# Reading a FliS Surface Through an Antibody's Mutations

The surface this binder covers is nearly all helix, with greasy side chains set among lysines, arginines and acids. It belongs to the flagellar biosynthesis protein FliS from a Paracoccaceae bacterium, one of a family of chaperones for flagellin. All structures and binding outcomes described here are computed predictions, and no experiment stands behind them.

Target sequence: MQFEKVAKAYRKTDMFGAAEARDPETVVIMVMDELIKAVKTFHKNISIKTGDLISRSKSFSRAISVIYMLQSSLDLERGEQIAYDLFRLYEFLRIHLIKDLRTGSVNKSSTALNSIVDIKTAWLNVAKD

Starting antibody, heavy-chain then light-chain variable domain: VH: QVHLVQSGAEVKEPGSSVTVSCKASGGSFDDLVISWVRQAPGQGLEWMGGIVAVFEITTSAQRFQGRVTFTADESTTTVYMDLSSLRSDDTAVYYCARSSKGPKRASPLLYFGFFDSWGQGTLVTVSS VL: EIVMTQSPATLSLSSGERATLSCRASRSVGSNLAWYQQKPGQAPRLLIYDGSKRATGFSARFAGSGSGTEFTLTISSLQSEDSAIYYCQQYYSYSAFTFGQGTKVEIK

Backbone model:
Amino acid sequence: MQFEKVAKAYRKTDMFGAAEARDPETVVIMVMDELIKAVKTFHKNISIKTGDLISRSKSFSRAISVIYMLQSSLDLERGEQIAYDLFRLYEFLRIHLIKDLRTGSVNKSSTALNSIVDIKTAWLNVAKD
Amino acid sequence: QVHLVQSGAEVKEPGSSVTVSCKASGGSFDDLVISWVRQAPGQGLEWMGGIVAVFEITTSAQRFQGRVTFTADESTTTVYMDLSSLRSDDTAVYYCARSSKGPKRASPLLYFGFFDSWGQGTLVTVSS
Amino acid sequence: EIVMTQSPATLSLSSGERATLSCRASRSVGSNLAWYQQKPGQAPRLLIYDGSKRATGFSARFAGSGSGTEFTLTISSLQSEDSAIYYCQQYYSYSAFTFGQGTKVEIK
């Protein structure tokens, strides 16, 4: 039930169909995984002193691109309140990835990442039923 | 343990607005989820809505949509409830309450759950 | 909207008796149910969460049970400080959390 509501927050676009999956829920989980992976790599390499600067730059760019993909795929006209809430969370992550990049340290981008991980975990638990 | 301290009692005219503050201490603003619950004299509890403070993501009960607004101020670790277009039947004690981690179901953003800490309440009286 | 119905409205018992309070949901809420104790002039206080887990500061005399649509709060040996109104609350529904109307427990 809640799994279906989350999937309904997204438009049915070629982006979600390009993975050859028949269900949009699997595609959203795959895209969330790409976001989580990119943000985690960025955090591991965020310090100018100790991080791999190539990995830092690539993972930051990847995270921003995936956020744009997720935000542009939301159906804000027909989506329930959940679409607006998801957009705000993605925007919060985007803003704070930029801020944490500038400071060279992990701060509120980790708060948003933890929320996204919790959402994905809850979604997967419902799907297993 | 999170402690919640609310602003003082208010007497208001019909048609006006009220803002009730709820200052939190003993926790992290990033983990602060606050609901607002009211109780009219001699009546039960009515959930009004709430806020995930760090994201300023809000929800409100259908009955209050269009009249209630929730905001947060990280610098003071305070959340606010603004209720507009007051009527005499808005006379109640207004509580802020901290939600613990929310329900065991897929919710994309909000983990509103049970209320593990309550403010002392704020009496709002709307004169007739 | 999930309607929460409590019974009885008032429960008047002697000290030491066993109190049984009932809470019924109009649809299944799983284990997403809490009980609150409210004494006169005070804010509600969390008593039971997740259907059966007891909050800090309450003795083992308080026990919650049930799941789905039927829930019970039991007070195994009623004491004078237990005189209060008890509310159940569901938190299954994201945008429409609801409370029961309350059960008043009185000590004779």
């Amino acid at each position: 039930m809640q799994f279906e509501k989350v999937a309904k927050a997204y438009r049915k676009t070629d982006m979600f169909g390009a993975a050859e999956a028949r269900d949009p829920e699997t595609v959203v989980i795959m895209v969330m995984d790409e976001l989580i992976k990119a943000v985690k790599t960025f955090h591991k390499n965020i310090s100018i002193k100790t991080g791999d600067l190539i990995s830092r730059s690539k993972s930051f760019s990847r995270a921003i691109s995936v956020i744009y993909m997720l935000q542009s795929s939301l159906d804000l006209e027909r989506g329930e309140q959940i679409a607006y809430d998801l957009f705000r969370l993605y925007e919060f992550l985007r803003i704070h990835l930029i801020k944490d990049l500038r400071t060279g340290s992990v701060n509120k981008s980790s708060t948003a990442l933890n929320s996204i991980v919790d959402i994905k975990t809850a979604w997967l638990n419902v799907a297993k039923d | 343990q999170v402690h919640l301290v609310q602003s003082g009692a208010e007497v208001k005219e019909p048609g006006s607005s009220v803002t009730v503050s709820c200052k939190a201490s003993g926790g992290s603003f990033d983990d602060l989820v606050i609901s607002w619950v009211r109780q009219a004299p001699g009546q039960g509890l009515e959930w009004m809505g709430g806020i995930v403070a760090v994201f300023e993501i809000t929800t409100s009960a259908q009955r209050f949509q269009g009249r209630v607004t929730f905001t947060a101020d990280e610098s003071t670790t305070t959340v606010y409830m603004d209720l507009s277009s007051l009527r005499s039947d808005d006379t109640a004690v207004y509580y802020c309450a901290r939600s613990s981690k929310g329900p065991k179901r897929a919710s994309p953003l909000l983990y509103f759950g049970f209320f593990d800490s309550w403010g002392q309440g704020t009496l709002v009286t709307v004169s007739s | 909207e999930i309607v929460m119905t409590q019974s009885p409205a008032t429960l008047s018992l002697s000290s030491g008796e066993r109190a049984t309070l009932s809470c019924r949901a109009s649809r299944s809420v799983g284990s997403n149910l809490a009980w609150y104790q409210q004494k006169p002039g005070q804010a509600p206080r969390l008593l039971i969460y997740d259907g059966s887990k007891r909050a800090t500061g309450f003795s083992a005399r308080f026990a919650g049970s049930g799941s789905g649509t039927e829930f019970t709060l039991t007070i195994s040996s009623l004491q004078s400080e237990d005189s209060a109104i008890y509310y159940c609350q569901q938190y299954y529904s994201y945008s429409a959390f609801t409370f029961g109307q309350g059960t008043k427990v009185e000590i004779k």

Residues are numbered sequentially along each chain. Each antibody chain offers three binding loops, CDR-H1 to H3 and CDR-L1 to L3. At the start, heavy-chain Asp30 and Glu74 form salt bridges with target Lys108, while heavy-chain Phe55 lies across target Leu89, Phe92, Thr111, Ala112 and Ser115. CDR-H3 reaches toward target Asp85 and Ile119.

## The tips of CDR-H3 and CDR-L3

Step 1 puts phenylalanine in place of heavy-chain Ala106, which rests on target Trp123, and glutamate in place of light-chain Ser93, which has no lasting contact. The pair outperforms the starting design in silico and becomes the running best. The binder shifts: Phe106 now grazes target Asp118, Glu93 comes near target Gln2 and Lys5, and heavy-chain Pro108 leaves Ile119. An acid near Lys5 is a sensible charge match, though the two mutations are not separated.

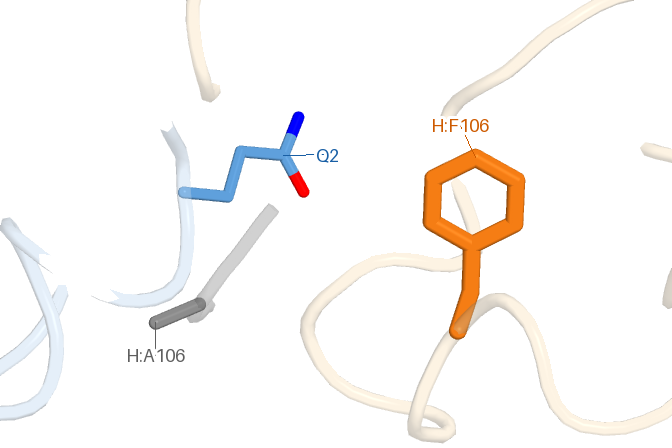
Heavy-chain Ala106 to phenylalanine near target Gln2, with the old side chain gray, the new one orange and the target blue. Dashes in these pictures mark polar contacts in a single prediction; the text follows the consensus of the predictions, so the two can differ.

## CDR-H2 and the light-chain flank

Step 2 places methionine at heavy-chain Val54, which sits against target Lys108 and Thr111, and leucine at light-chain Tyr91, which has no steady target contact. In silico the double mutant underperforms the running best by a wide margin, so neither mutation is kept. The model finds no placement it can trust, leaving no new contacts to read. Methionine is longer than valine and may fit poorly here.

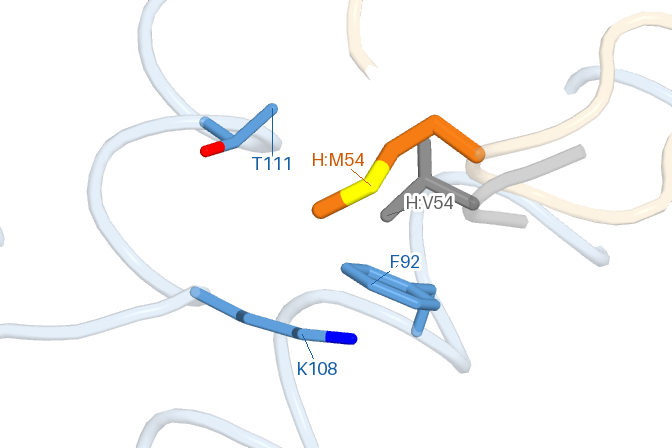
Heavy-chain Val54 to methionine, with target Phe92, Lys108 and Thr111.

Step 3 combines alanine for heavy-chain Val33, threonine for light-chain Lys53 and glycine for light-chain Ser95. Only Ser95 comes near the target, brushing Gln81. The trio underperforms in silico, and the running best stands. Gly95 no longer reaches Gln81, and the other two positions remain out of contact. So slight a loss hardly explains the result.

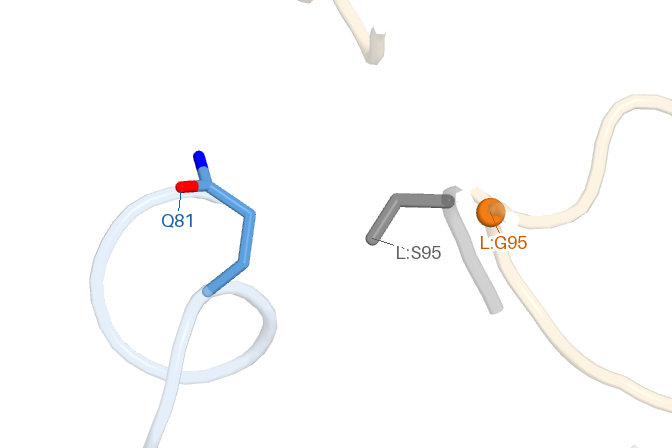
Light-chain Ser95 to glycine, with target Gln81.

## Light-chain Tyr94 and its neighbors

Step 4 puts phenylalanine in place of light-chain Tyr94 and methionine in place of Ser95. Tyr94 lies on target Gln81, Ile82 and Asp85 and hydrogen-bonds to Asp85; Ser95 only skims Gln81. The pair falls far short of the running best in silico and is dropped. Met95 now rests on Gln81 and heavy-chain Phe106 gains target Phe3, but Phe94 holds nothing steadily. Phenylalanine lacks tyrosine's hydroxyl, which probably matters beside an acid, though Met95 may share the blame.

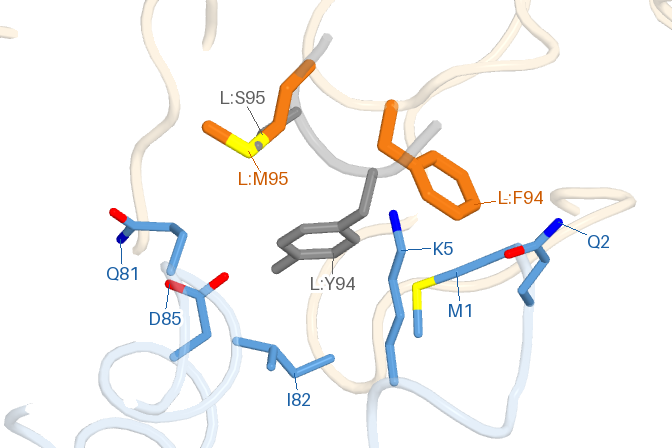
Light-chain Tyr94 to phenylalanine and Ser95 to methionine, with target Met1, Gln2, Lys5, Gln81, Ile82 and Asp85.

Step 5 tries methionine at the same Tyr94, together with histidine at light-chain Phe97, which does not touch the target. Again the variant underperforms by a wide margin in silico, and the running best is unchanged. The binder shifts, and neither new side chain makes a steady contact. Methionine offers neither an aromatic ring nor a hydroxyl, a likely handicap here.

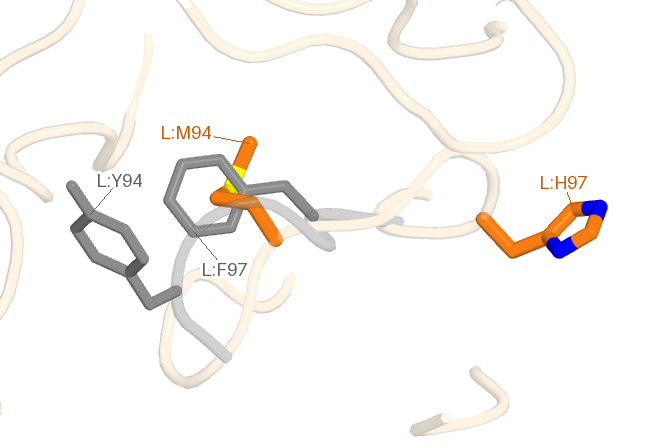
Light-chain Tyr94 to methionine and Phe97 to histidine, the old binder laid onto the new pose.

Step 6 brings aspartate for heavy-chain Leu109, lysine for light-chain Tyr92 and valine for light-chain Tyr94. Leu109 nestles against target Ile82, Asp85, Leu86 and Ile119, Tyr92 skims Met1 and Gln2, and Tyr94 holds its place as before. The triple mutant underperforms the running best in silico and is set aside. The pose moves, all three new side chains lose steady contact, and heavy-chain Ile57 comes away from Arg88. An acid at 109 would sit among greasy residues and near Asp85, a plausible clash of charge and polarity.

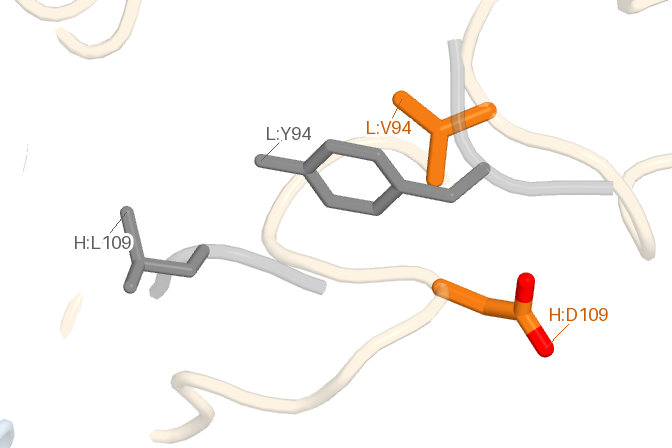
Heavy-chain Leu109 to aspartate and light-chain Tyr94 to valine, the old binder laid onto the new pose.

## The CDR-H2 ridge and the salt bridge beside it

Step 7 swaps heavy-chain Phe55 for tryptophan, heavy-chain Thr59 for asparagine and light-chain Tyr92 for glutamine. Phe55 covers target Leu89, Phe92, Thr111, Ala112 and Ser115, whereas Thr59 and Tyr92 make only glancing contacts, with Gln81 and with Met1 and Gln2. In silico this set underperforms heavily, and the running best holds. No dependable pose emerges. Tryptophan is aromatic too, so its extra bulk is one possible culprit.

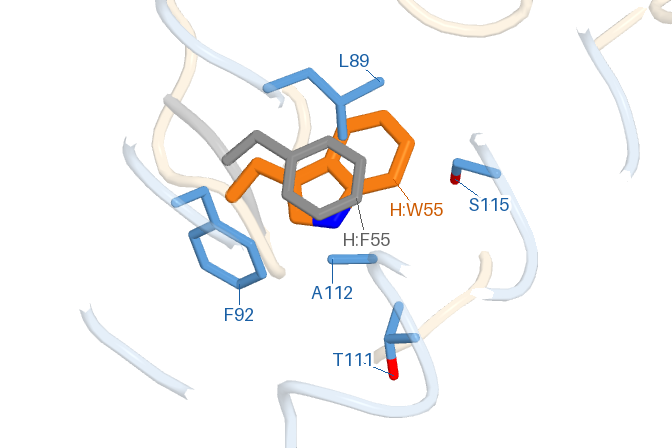
Heavy-chain Phe55 to tryptophan, with target Leu89, Phe92, Thr111, Ala112 and Ser115.

Step 8 sets glutamate at heavy-chain Asp30, asparagine at Val54 and tyrosine at Leu109. Asp30 pairs with target Lys108 and hydrogen-bonds to Thr111, Val54 lies against those same two residues, and Leu109 fills its greasy spot by Ile82 and Leu86. The running best survives easily, as the trio far underperforms it in silico. The model cannot settle the complex. Glutamate keeps the negative charge, so losing charge at position 30 cannot be the reason.

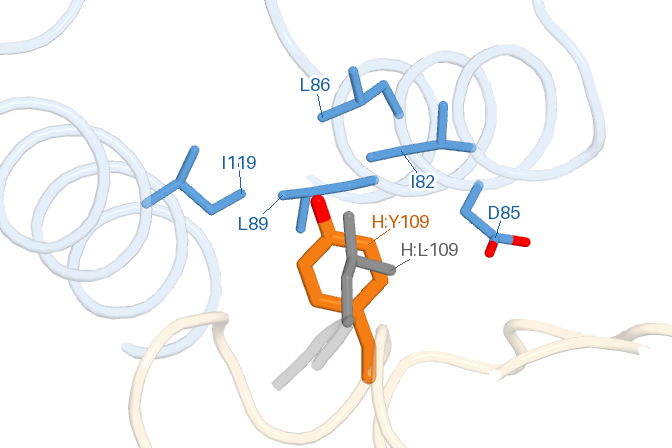
Heavy-chain Leu109 to tyrosine, with target Ile82, Asp85, Leu86, Leu89 and Ile119.

Step 9 repeats asparagine at heavy-chain Val54, now with threonine for Ser107 and serine for Pro108, two CDR-H3 residues that graze target Ser115 and Asp118. This combination also underperforms in silico by a large margin and is not carried forward. Once more there is no pose to trust. Asparagine is polar where valine is greasy, which may weaken the fit, but the CDR-H3 mutations could contribute.

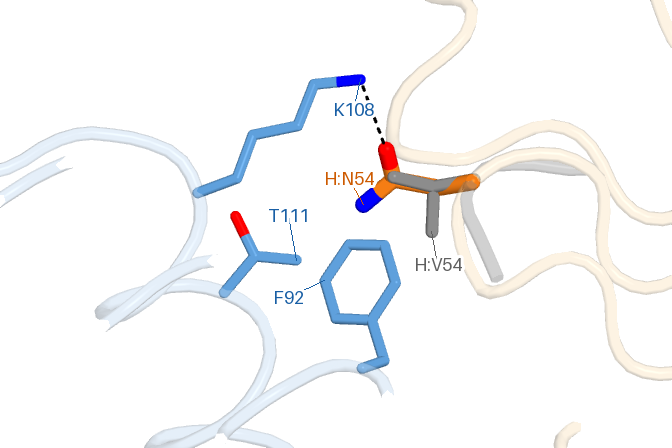
Heavy-chain Val54 to asparagine, with target Phe92, Lys108 and Thr111.

## CDR-H3 and the loops that frame it

Step 10 changes heavy-chain Phe106 to isoleucine and Tyr111 to glutamate; both original residues graze target Asp118. The double mutant underperforms the running best in silico. Yet Ile106 settles on target Ala122, Glu111 skims Gln2, and heavy-chain Leu110 gains Ile82. The contacts do not explain the poorer prediction.

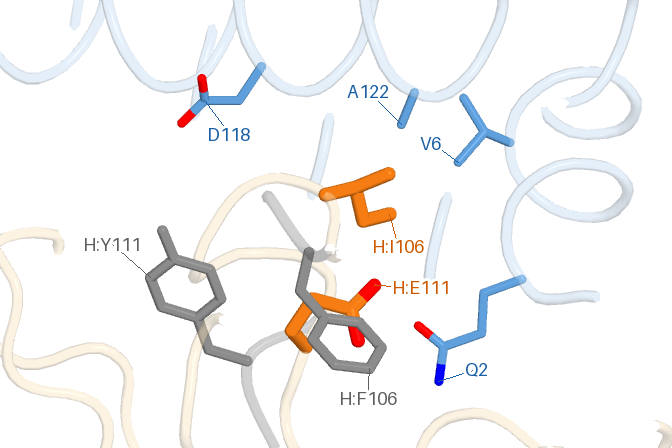
Heavy-chain Phe106 to isoleucine and Tyr111 to glutamate, with target Gln2, Val6, Asp118 and Ala122.

Step 11 introduces glutamine at heavy-chain Phe55 and Thr59, and threonine at light-chain Tyr94. Phe55 still spans its broad patch from Leu89 to Ser115, Thr59 brushes Gln81, and Tyr94 keeps its hold on Asp85. The outcome in silico is a steep underperformance, leaving the running best in place. The pose is again unreliable. Glutamine is a polar stand-in for an aromatic ring on a largely greasy patch, a likely poor match.

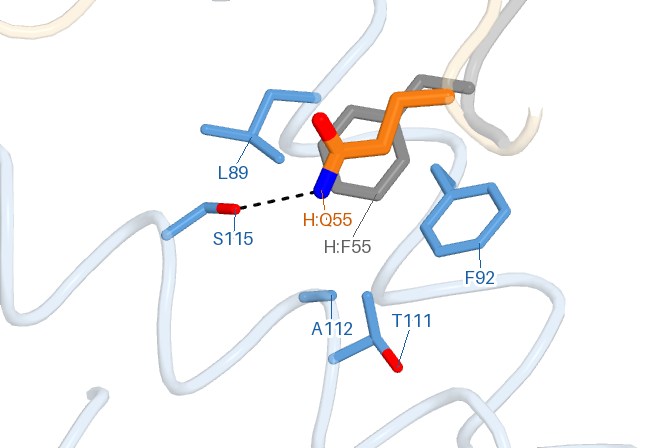
Heavy-chain Phe55 to glutamine, with target Leu89, Phe92, Thr111, Ala112 and Ser115.

Step 12 joins glycine for heavy-chain Glu56, valine for heavy-chain Ser99 and alanine for light-chain Ser95. The first two have no steady contact; Ser95 skims target Gln81. Together they outperform in silico and form the new running best. Ala95 still skims Gln81, Gly56 and Val99 stay clear of the target, and heavy-chain Ser107 gains a hydrogen bond to Asp118. Which mutation helps is not resolved.

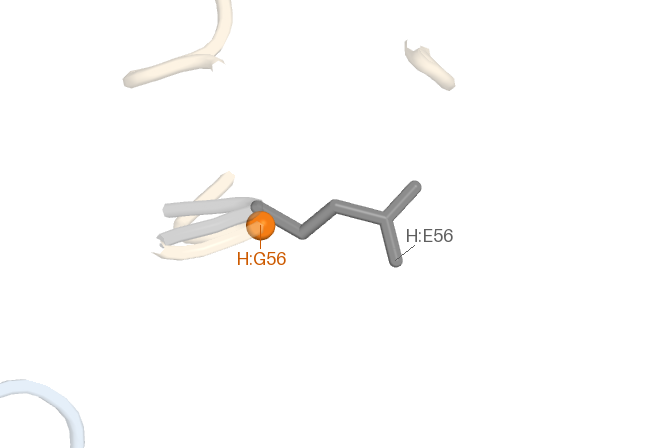
Heavy-chain Glu56 to glycine, at a position with no target residue close by.

Step 13 mutates heavy-chain Asp30 to glycine, Phe112 to methionine and Gly113 to serine. Asp30 holds Lys108 and Thr111, Phe112 lies on target Gln2, Phe3 and Ile82, and Gly113 skims Gln2. The trio underperforms the running best by a wide margin in silico. Gly30 and Ser113 touch nothing steadily; Met112 keeps Gln2, with a backbone hydrogen bond, but loses Phe3 and Ile82. Ser107 and Pro108 also lose their hydrogen bonds to Asp118 and Ser115. Glycine cannot supply the charge that pairs with Lys108, a probable part of the loss.

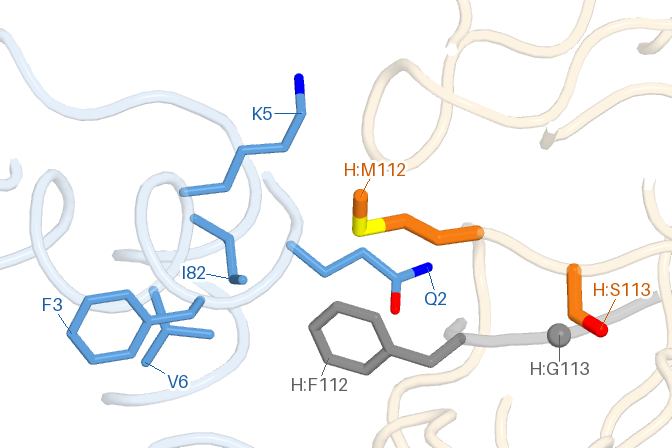
Heavy-chain Phe112 to methionine and Gly113 to serine, with target Gln2, Phe3, Lys5, Val6 and Ile82.

## CDR-H2 revisited, with its supports

Step 14 sets tyrosine at heavy-chain Val54, which leans on Lys108, and leucine at light-chain Ala95, which skims Gln81. In silico the pair is far behind the running best and goes no further. The model gives no reliable pose. Both new side chains are much larger than the old ones, so crowding is a fair suspicion.

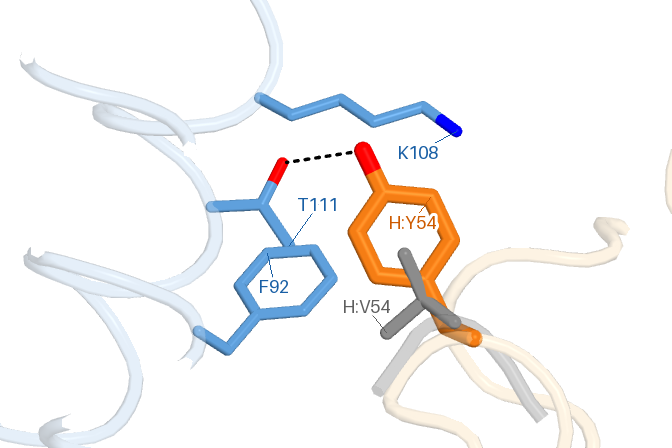
Heavy-chain Val54 to tyrosine, with target Phe92, Lys108 and Thr111.

Step 15 puts glutamate at heavy-chain Thr58, glycine at Ser100 and tryptophan at Tyr111. Thr58 grazes target Gln81, Asp85 and Arg88, Ser100 is out of reach, and Tyr111 grazes Asp85. This set outperforms in silico and becomes the running best. Residue 58 now makes a backbone hydrogen bond to Arg88, while Trp111 still only grazes Asp85. Glutamate's charge also suits a neighboring arginine, though the gain belongs to the set.

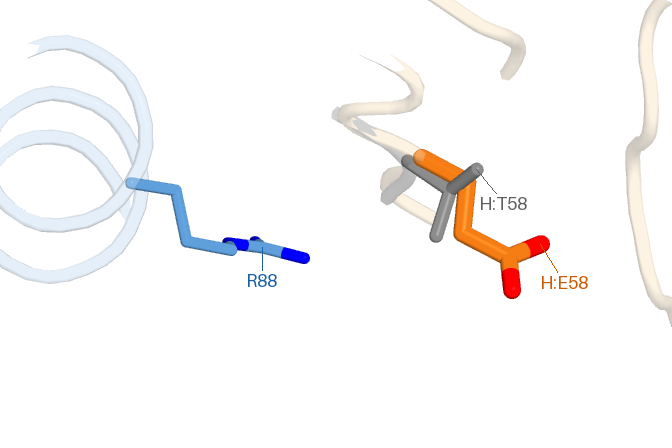
Heavy-chain Thr58 to glutamate, with target Arg88.

Step 16 tries tyrosine for heavy-chain Phe29 and isoleucine for Val52, neither in steady contact with the target. The running best remains ahead, as the pair underperforms in silico. Both positions stay out of contact, but heavy-chain Leu110 loses Asp85 and light-chain Tyr92 loses Glu4. Why such distant mutations matter is unclear from the contacts.

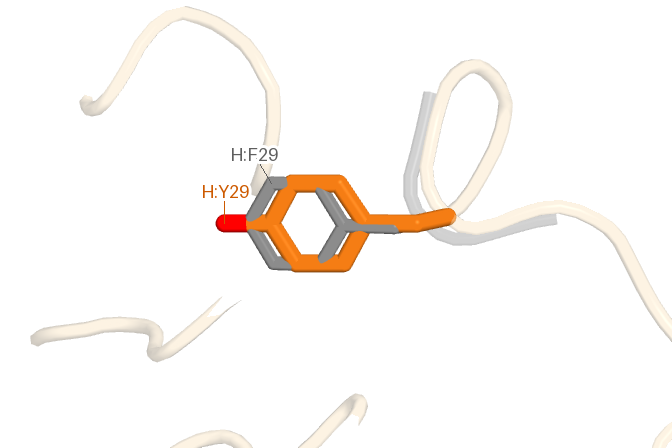
Heavy-chain Phe29 to tyrosine, at a position with no target residue close by.

Step 17 replaces heavy-chain Glu58 with alanine, heavy-chain Leu109 with valine and light-chain Asn32 with threonine. Glu58 has its backbone bond to Arg88, Leu109 lies on target Phe3 and Asp118, and Asn32 rests on Met1 and Gln2. The triple mutant underperforms in silico and is not kept. Ala58 only grazes its neighbors, Val109 keeps Phe3 but not Asp118, and Thr32 has no steady contact. Valine is shorter than leucine, which may cost it reach.

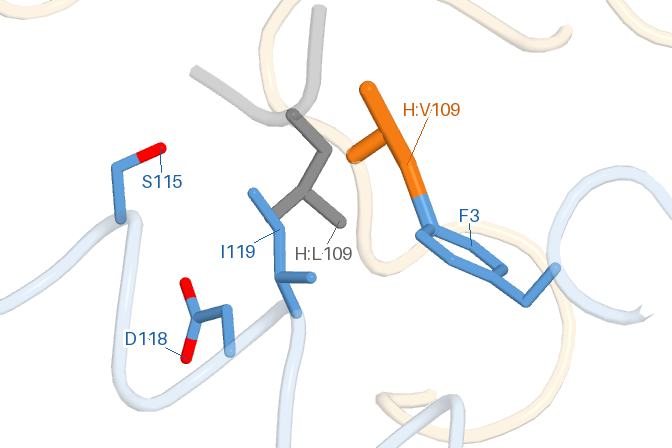
Heavy-chain Leu109 to valine, with target Phe3, Ser115, Asp118 and Ile119.

## The assembled interface

The overall best is the design from step 15, which far outperforms the start in silico. It carries heavy-chain Gly56, Glu58, Val99, Gly100, Phe106 and Trp111, and light-chain Glu93 and Ala95.

Final design, heavy-chain then light-chain: VH: QVHLVQSGAEVKEPGSSVTVSCKASGGSFDDLVISWVRQAPGQGLEWMGGIVAVFGIETSAQRFQGRVTFTADESTTTVYMDLSSLRSDDTAVYYCARVGKGPKRFSPLLWFGFFDSWGQGTLVTVSS VL: EIVMTQSPATLSLSSGERATLSCRASRSVGSNLAWYQQKPGQAPRLLIYDGSKRATGFSARFAGSGSGTEFTLTISSLQSEDSAIYYCQQYYEYAAFTFGQGTKVEIK

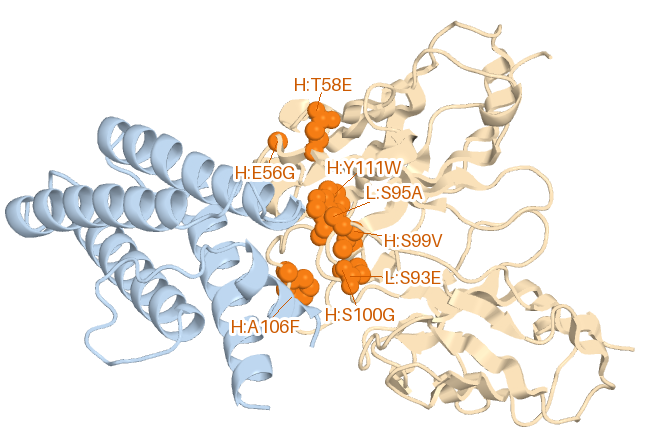
The whole final complex, target pale blue and binder pale orange, with the side chains that differ from the start as orange spheres.

## What this target wants from a binder

The predictions favor an acid at heavy-chain 30, facing target Lys108. Aspartate is the safe choice, since sets containing glutamate or glycine there both fall far behind. Beside it, they favor a small greasy valine at 54 and phenylalanine at 55 over the helix surface around Phe92 and Thr111. Larger or polar substitutes at both positions do badly, though always in company.

In CDR-H3, leucine at 109 is favored over aspartate, tyrosine or valine, and phenylalanine at 112 over methionine. Lysine 101 and arginine 105 are predicted to pair with target Asp118, but neither is tested by mutation.

On the light chain, Tyr94 looks important: phenylalanine, methionine, valine and threonine all appear in underperforming sets. Its neighbor at 95 seems to want a small side chain; alanine is in a favored set, while methionine and leucine are in poor ones. Glutamate at 93 is modelled in a salt bridge with target Lys5, and glutamate at heavy-chain 58 sits well by Arg88. Because mutations arrive in groups, these are leanings rather than proofs. The predictions advise against bulk at light-chain 95, against an acid at heavy-chain 109, and against assuming that residues away from the target are free to change.